Scientist: The target is a putative DsbA family dithiol-disulfide isomerase from Betaproteobacteria: MVTNLKIDVVSDIACPWCAVGIGNLMQAIDALGIREKINLEFQPFELNPSMPVGGQDAIEHLTQKYGMDEAQVKANQANIRARAKTAGYDFHPEGRKRVYNTFNCHRLLYWALLEKGSGAQHQLKHQLLKAYFEDASDMDEINTLLNAVDRAGLDRVAAREIIQSNQYVDEVKALEREYTQAGISAVPAVIFNNQSLISGAQSVESYQNAIEKILSDSAHSS

The starting binder is a nanobody, numbered sequentially along its chain: QVQLVETGGGLVQAGGSLRLSCAASGNISDAFYLGWYRQAPGKQRELVAAITINGKTKYADSVQGRFTISRDNAKNAVYLQMNSLTPEDTAVYFCNAAFNNGYSEDRVYKYWGQGTQVTVSS

In silico complex, binder last:
Amino acid sequence: MVTNLKIDVVSDIACPWCAVGIGNLMQAIDALGIREKINLEFQPFELNPSMPVGGQDAIEHLTQKYGMDEAQVKANQANIRARAKTAGYDFHPEGRKRVYNTFNCHRLLYWALLEKGSGAQHQLKHQLLKAYFEDASDMDEINTLLNAVDRAGLDRVAAREIIQSNQYVDEVKALEREYTQAGISAVPAVIFNNQSLISGAQSVESYQNAIEKILSDSAHSS
Amino acid sequence: QVQLVETGGGLVQAGGSLRLSCAASGNISDAFYLGWYRQAPGKQRELVAAITINGKTKYADSVQGRFTISRDNAKNAVYLQMNSLTPEDTAVYFCNAAFNNGYSEDRVYKYWGQGTQVTVSS
Repeated sequence: MVTNLKIDVVSDIACPWCAVGIGNLMQAIDALGIREKINLEFQPFELNPSMPVGGQDAIEHLTQKYGMDEAQVKANQANIRARAKTAGYDFHPEGRKRVYNTFNCHRLLYWALLEKGSGAQHQLKHQLLKAYFEDASDMDEINTLLNAVDRAGLDRVAAREIIQSNQYVDEVKALEREYTQAGISAVPAVIFNNQSLISGAQSVESYQNAIEKILSDSAHSS
Repeated sequence: QVQLVETGGGLVQAGGSLRLSCAASGNISDAFYLGWYRQAPGKQRELVAAITINGKTKYADSVQGRFTISRDNAKNAVYLQMNSLTPEDTAVYFCNAAFNNGYSEDRVYKYWGQGTQVTVSS
């Protein structure tokens, strides 16, 4: 008997390892031929919930937050870009210029899931990650977000109304609290069947092995 | 946990040369960044030379053309060849390695050696 697999990916648009992990996870799902058996949803996490309007210079942000120097920042960004390319994301070669608040991105992702389902949410997540990492776009500009909505095949007019209102503010904050209270302190975090947690971006093979084990364990526990 | 141990420091006359070595207990081939830093008495620690996982190098202006950083993944070591030394190069030299673990933005994990003294006499 084949059972559906529930996957919750706790992630943030600001997180370059989330792009790597999501890309590798989807490659693992496709390699296993189980895409039609998966219910995958993106759940909100904010790496920088206090980020002000206009954002912060990316080098300044990383040096202050993580105690890095500029040489380390640039070396790490080049390393992550190489990893992201194999995951299906061609990060901007000069890197992103600023770090932005991502709360509105999470409100739109919540809306996409609620109104159009997980496939639409995934398309929007993909376009938001491309806008930020591949295009190095200003994620505080409303048109950046609306263009990502258009590219995902979603209603630009509805998205504008959400951004300009308080829709989904409480729902997103409640979800963020739920995952932090459950012990999620770093992203990406992949939760299988509300039980098994895998932290950090994993290789395609590592995700395949984890999925196979979870499916095997489910069969034995029935 | 990576432990870094510097060797090769000592006393040398101006114009002389030294080669610093940094041996690691863990595998440094996965370090995206290896660096040599120095700290003179009463001064802030400063970057001297760095080498990335892809072999790209960076040098402080004050040492450009005189110092060469290299890595030997087979020996799990990083080196600093120091030529044409001057008394201004006198400092404690520290080895640094930086890694990432695939989460938390661009967060890195850094390890430092205990340092080796280099003294350049006139």

Where do they meet?

Colleague: The binder's CDR3 reaches between target helices bearing Trp17 and Tyr66 and loops bearing Leu47, Val187 and Ala201. Its CDR1 rests on the helix spanning target Ala71 to Asn79. All structures and changes in binding here are computed, with no measurement to confirm them.

Scientist: With the starting design as the reference, what do Phe32Leu and Asp106Gln do?

Colleague: In CDR1, Phe32 lies against target Ala75, Asn76 and Asn79. In CDR3, Asp106 contacts target Pro16, Leu62, Asn76 and Ile80 and forms a salt bridge with target Arg96. The pair ranks far worse, with no reliable pose. Losing either the ring or the charge could be responsible.

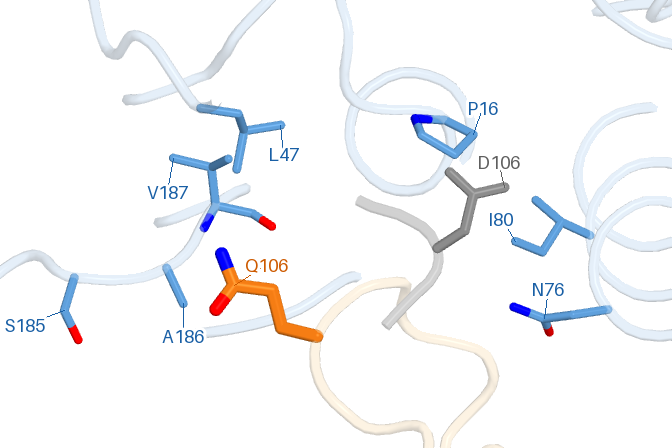
Asp106Gln overlaid on the reference pose near target Pro16, Asn76 and Ile80, with the old side chain gray, the new one orange and target residues blue. Each close-up shows one of several predicted models, with close polar atoms joined by dashes; the text counts only contacts that most of the models share.

Scientist: What about Tyr33Arg?

Colleague: Tyr33, in CDR1, covers target Ala71, Gln72 and Ala75. The replacement is computed to be strongly unfavorable. The binder adopts another pose, where Arg33 bonds to the backbone of target Leu114 and pairs with Glu115. The original alanine-rich patch probably suits a ring better than a charge.

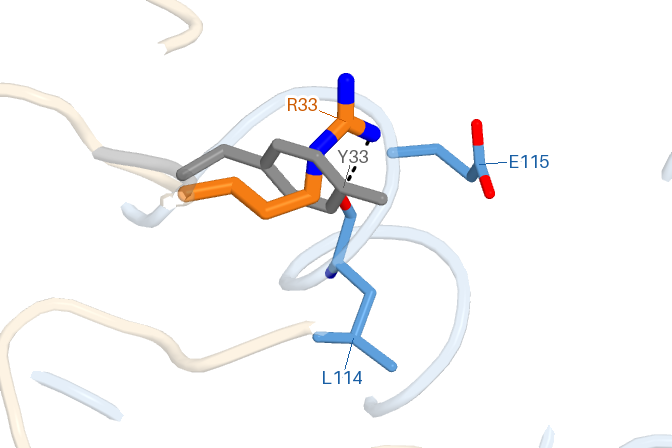
Tyr33Arg beside target Leu114 and Glu115, with the earlier binder overlaid on the variant's pose.

Scientist: And Phe32Trp with Ser104Asn?

Colleague: Phe32 sits on the Ala75 helix, while the backbone of Ser104, in CDR3, hydrogen-bonds to target Tyr66 and Val187. This variant comes out far behind in the prediction and has no trustworthy placement. Both side chains grow, so either might cause crowding.

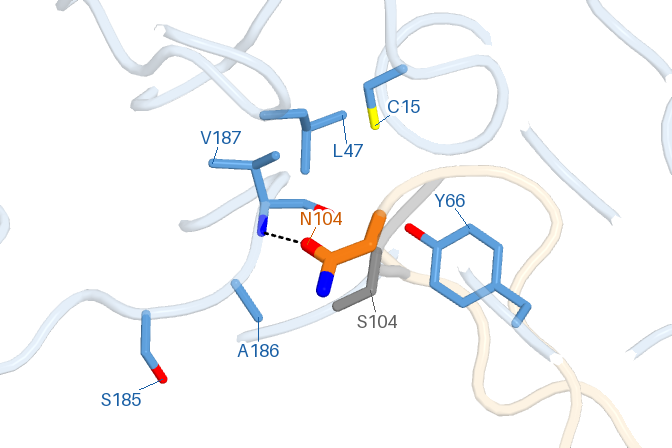
Ser104Asn near target Cys15, Leu47, Tyr66 and Val187.

Scientist: How does Arg107Lys fare?

Colleague: Arg107, in CDR3, leans on target Tyr66. Predicted affinity is about the same, and the reference stays. Lysine keeps that contact, suggesting that arginine's guanidinium group is dispensable.

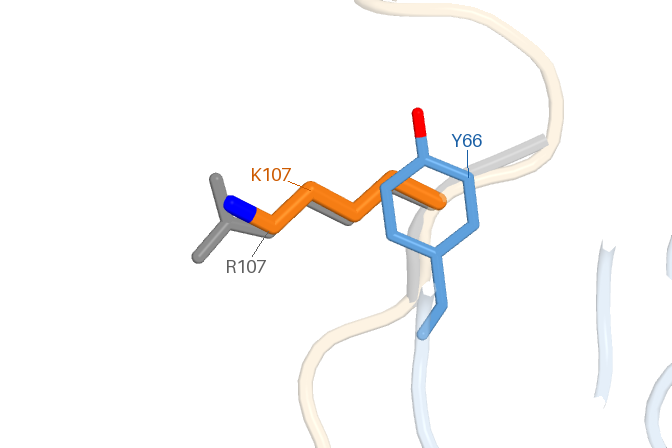
Arg107Lys beside target Tyr66.

Scientist: Suppose Phe32Trp comes with Asn96Ser?

Colleague: Phe32 meets target Ala75, Asn76 and Asn79, and Asn96, at the base of CDR3, hydrogen-bonds to target Gln72. The combination ranks far worse, without a dependable pose. Tryptophan is now a recurring suspect, although serine may also be too short to reach Gln72.

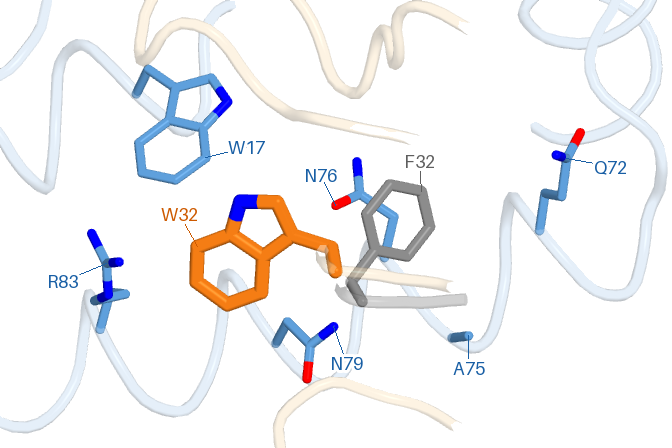
Phe32Trp near target Gln72, Ala75, Asn76 and Asn79.

Scientist: What happens with Asn54Asp, Arg107Gly and Tyr109Glu?

Colleague: Neither Asn54 in CDR2 nor Tyr109 in CDR3 has a lasting target contact, while Arg107 touches target Tyr66. The trial comes out level in the prediction and is not kept. Gly107 only grazes Tyr66, and the other two still make no steady contact. Binder Asn100 gains a bond to target Asn79, while binder Glu105 and Val108 lose contacts with Trp17 and Asn76, respectively. Position 107 seems not to need a positive charge.

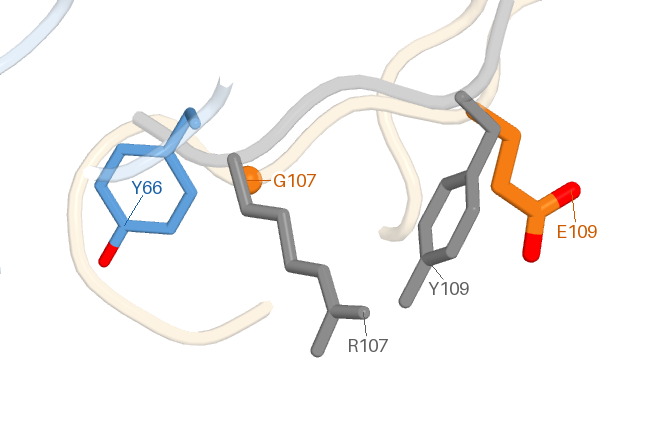
Arg107Gly and Tyr109Glu, with target Tyr66.

Scientist: What does Asn101Thr do?

Colleague: Asn101, in CDR3, has no persistent contact with the target. Predicted affinity is higher, and this becomes the reference. Thr101 just brushes target Trp17, and binder Asn100 loses its bond to target Asn76, so the contacts don't explain the gain. Branched threonine might steady the loop.

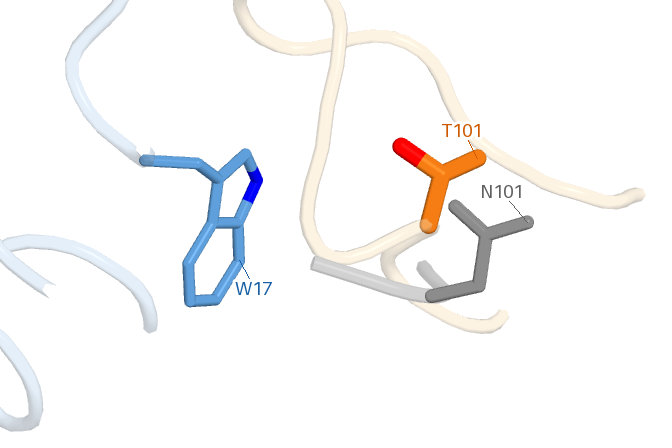
Asn101Thr beside target Trp17.

Scientist: How about Tyr33Phe?

Colleague: In this reference, Tyr33 rests on target Ala71 and Gln72. The replacement ranks about the same, so the reference holds. Phe33 keeps both contacts and reaches Ala75, suggesting the hydroxyl matters little. In CDR3, the backbone bond to target Ala201 shifts from Gly102 to Tyr103, and Ser104 loses its backbone bond to target Val187.

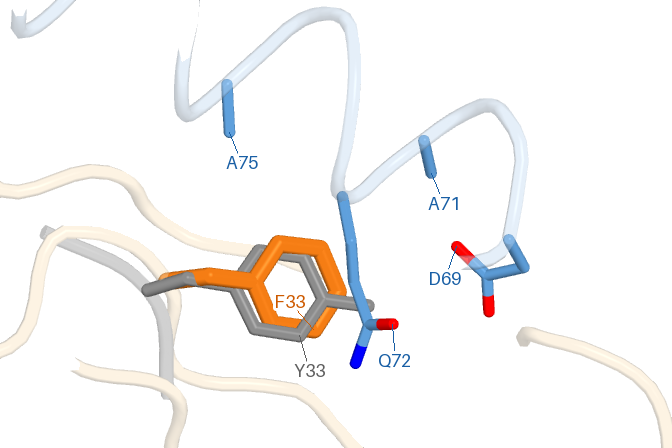
Tyr33Phe near target Asp69, Ala71, Gln72 and Ala75.

Scientist: And Asn96Met with Asn100Asp?

Colleague: Asn96 bonds to target Gln72, and Asn100, in CDR3, lies against target Trp17. Together they are computed to be strongly unfavorable. Met96 hardly reaches Gln72. Asp100 hydrogen-bonds to Trp17 and Asn76, but binder Glu105 loses its bond to target Tyr66, and Asp106 and Val108 lose packing. The missing amide at 96 or the cost of sheltering a charge at 100 could be responsible.

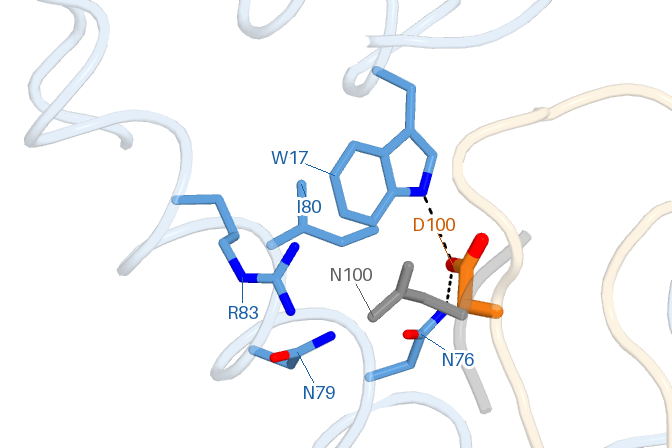
Asn100Asp near target Trp17, Asn76, Asn79 and Arg83.

Scientist: What comes of Tyr33Phe, Gly102Phe and Arg107Pro?

Colleague: Tyr33 touches target Ala71 and Gln72, Gly102 pairs its backbone with that of target Ala201, and Arg107 contacts target Tyr66. The variant comes out ahead in the prediction and becomes the reference. Those contacts survive, and Phe102 adds packing against target Trp17. Binder Asn100 gains bonds to target Asn76 and Asn79, though Asp106 loses its salt bridge and other contacts. Since Tyr33Phe alone was neutral, the added aromatic packing or a loop stiffened by proline may help, but neither is isolated.

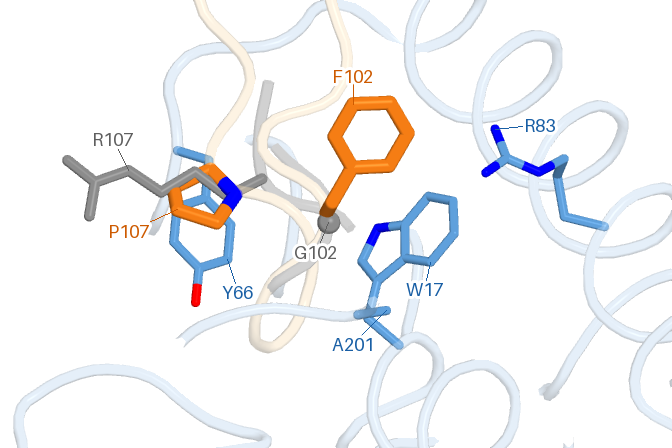
Gly102Phe and Arg107Pro with target Trp17, Tyr66, Arg83 and Ala201.

Scientist: What about Ala98Leu?

Colleague: Ala98, early in CDR3, makes no steady target contact. The replacement ranks worse. Leu98 reaches target Met68 and Gln72, but binder Asp106 loses its hold on target Trp17 and Asn76. The extra bulk may disturb the loop.

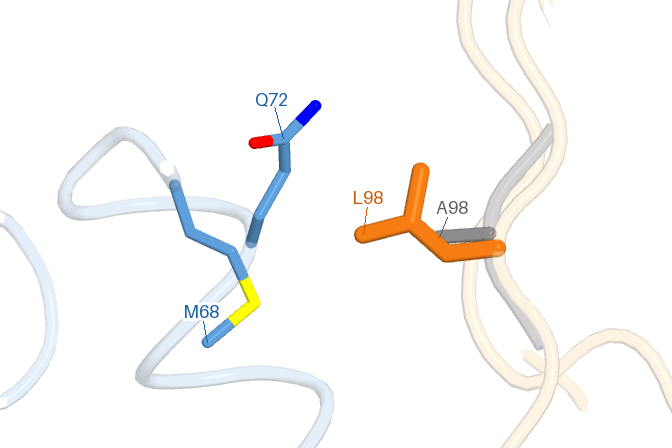
Ala98Leu beside target Met68 and Gln72.

Scientist: How do Phe32Leu, Ser104Gly and Glu105Lys fare together?

Colleague: Phe32 rests on the Ala75 helix, and Ser104 touches target Leu47 and bonds to Val187. Glu105, in CDR3, hydrogen-bonds to target Asn48, His61 and Tyr66 and forms a salt bridge with Lys65. Predicted affinity is far lower, and no convincing pose emerges. A positive charge facing Lys65 is a plausible cause, though the other replacements could contribute.

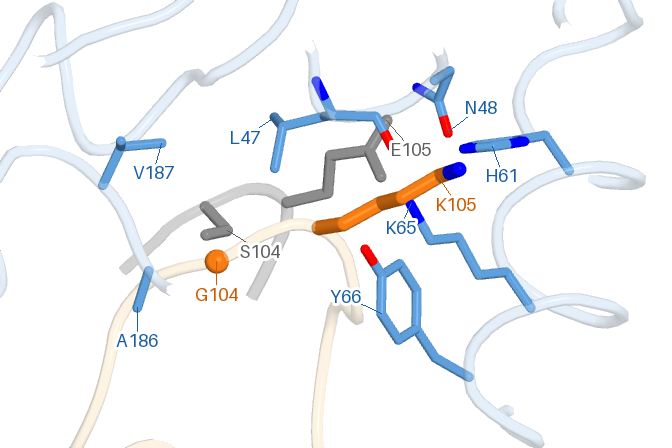
Glu105Lys and Ser104Gly overlaid on the reference pose near target Asn48, His61, Lys65, Tyr66 and Val187.

Scientist: And Lys56Asp with Ala98Leu?

Colleague: Neither Lys56, in CDR2, nor Ala98 contacts the target consistently. The pair is computed to be favorable and becomes the reference. Leu98 meets target Gln72, binder Lys58 settles against target Ala71, and Asp106 loses a bond to target Asn76. Leu98 alone was unfavorable, so Asp56 makes the difference in this combination. It has no steady target contact, which leaves the reason unclear.

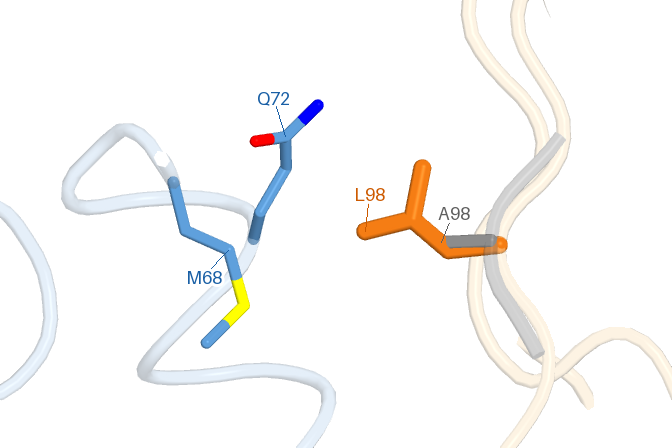
Ala98Leu with target Met68 and Gln72.

Scientist: What follows from Tyr103Thr and Lys110Arg?

Colleague: Both lie in CDR3, where Tyr103 rests on target Ala186 and Lys110 bonds to the backbone of target Tyr66 and Gly67. The variant comes out behind in the prediction. Thr103 still touches Ala186, but Arg110 bonds only to Gly67. Binder Ser104, Glu105 and Asp106 lose bonds to target Val187, Tyr66 and Trp17, respectively, so either replacement may unsettle the loop.

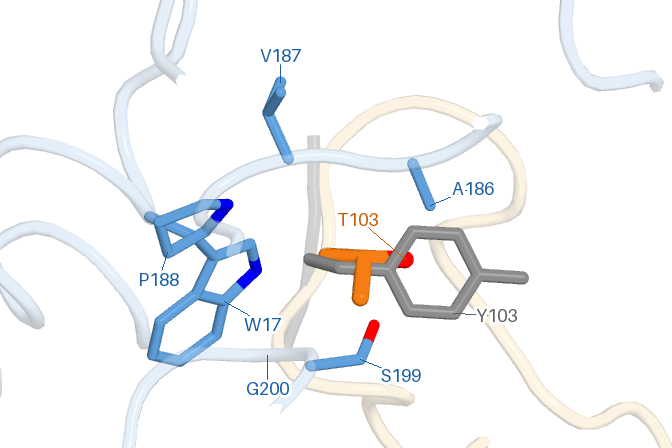
Tyr103Thr near target Ala186, Val187, Pro188 and Gly200.

Scientist: What about Phe32Gln, Phe33Leu and Ser104Met?

Colleague: The two rings cover the target helix from Ala71 to Asn79, and Ser104 nestles against target Leu47 and Val187. This trial ranks far worse, with no credible pose. Both the loss of aromatic surface and the bulk at 104 are possible causes.

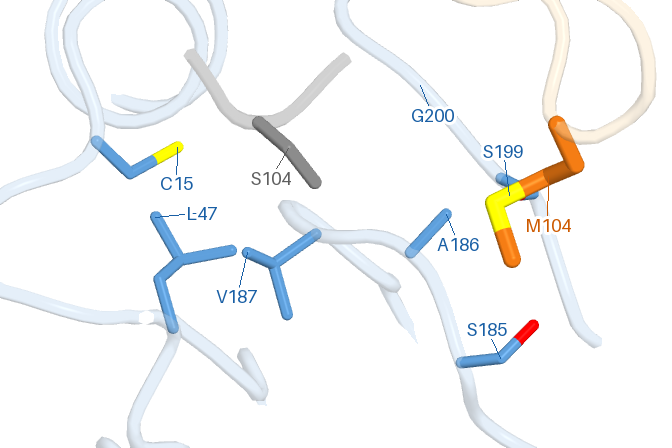
Ser104Met overlaid on the reference pose near target Cys15, Leu47 and Val187.

Scientist: And Ser104Leu alone?

Colleague: Ser104 touches target Leu47 and bonds to the Val187 backbone through both its own backbone and its hydroxyl. Predicted affinity is much lower. Leu104 keeps the backbone bond and contacts Leu47 and Cys15, but has no hydroxyl. Neighboring Glu105 loses its bonds to target Asn48 and His61 and its packing on Leu62. Serine probably suits this spot by bonding without displacing its neighbor.

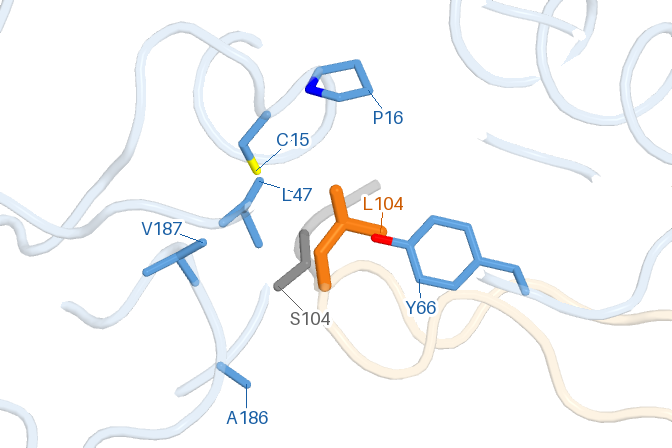
Ser104Leu near target Cys15, Leu47, Tyr66 and Val187.

Scientist: How do Phe32Tyr, Tyr103Leu and Ser104Ile turn out?

Colleague: Phe32 contacts target Ala75, Asn76 and Asn79, Tyr103 contacts Ala186, and Ser104 contacts Leu47 and Val187. The combination is computed to be strongly unfavorable. Tyr32 adds a bond to Asn76, and Leu103 extends to target Ser199 and Gly200. However, Ile104 lacks the hydroxyl bond, and binder Lys58, Glu105 and Asp106 lose contacts. The leucine result makes position 104 a likely contributor.

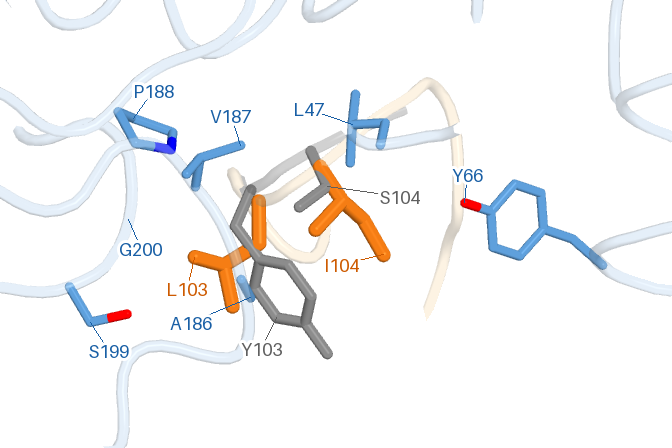
Ser104Ile and Tyr103Leu near target Leu47, Val187, Ser199 and Gly200.

Scientist: Which design is best overall?

Colleague: The one carrying Tyr33Phe, Lys56Asp, Ala98Leu, Asn101Thr, Gly102Phe and Arg107Pro. It ranks far better than the start, and its interface is predicted with confidence.

Its sequence is: QVQLVETGGGLVQAGGSLRLSCAASGNISDAFFLGWYRQAPGKQRELVAAITINGDTKYADSVQGRFTISRDNAKNAVYLQMNSLTPEDTAVYFCNALFNTFYSEDPVYKYWGQGTQVTVSS

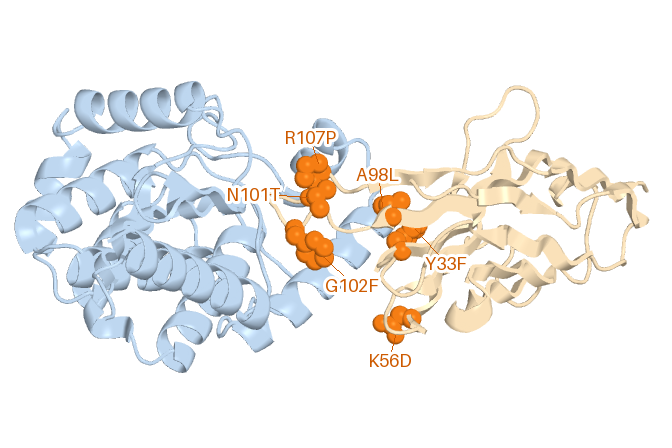
The whole final complex, with the target pale blue, the binder pale orange and side chains that differ from the start as orange spheres.

Scientist: So what does this target want from a binder?

Colleague: The predictions favor a CDR3 with a small hydroxyl side chain at 104, bonding to target Val187, beside an acidic one at 105, facing target Asn48, His61, Lys65 and Tyr66. Binder Asn100, Phe102 and Asp106 gather around target Trp17, while Asn96 bonds to target Gln72 and Lys110 to the backbone at Gly67. Aromatic rings at 32 and 33 suit the Ala75 helix, although position 32 was never changed alone. Position 107 is permissive, threonine is favored at 101, and leucine at 98 is favored only alongside Asp56.

The clearest things to avoid are arginine at 33 and a bulky hydrophobic residue at 104, with charge reversal at 105 also suspect. In these models, extra contacts often fail to pay when the bonds made by binder residues 104 to 106 are lost.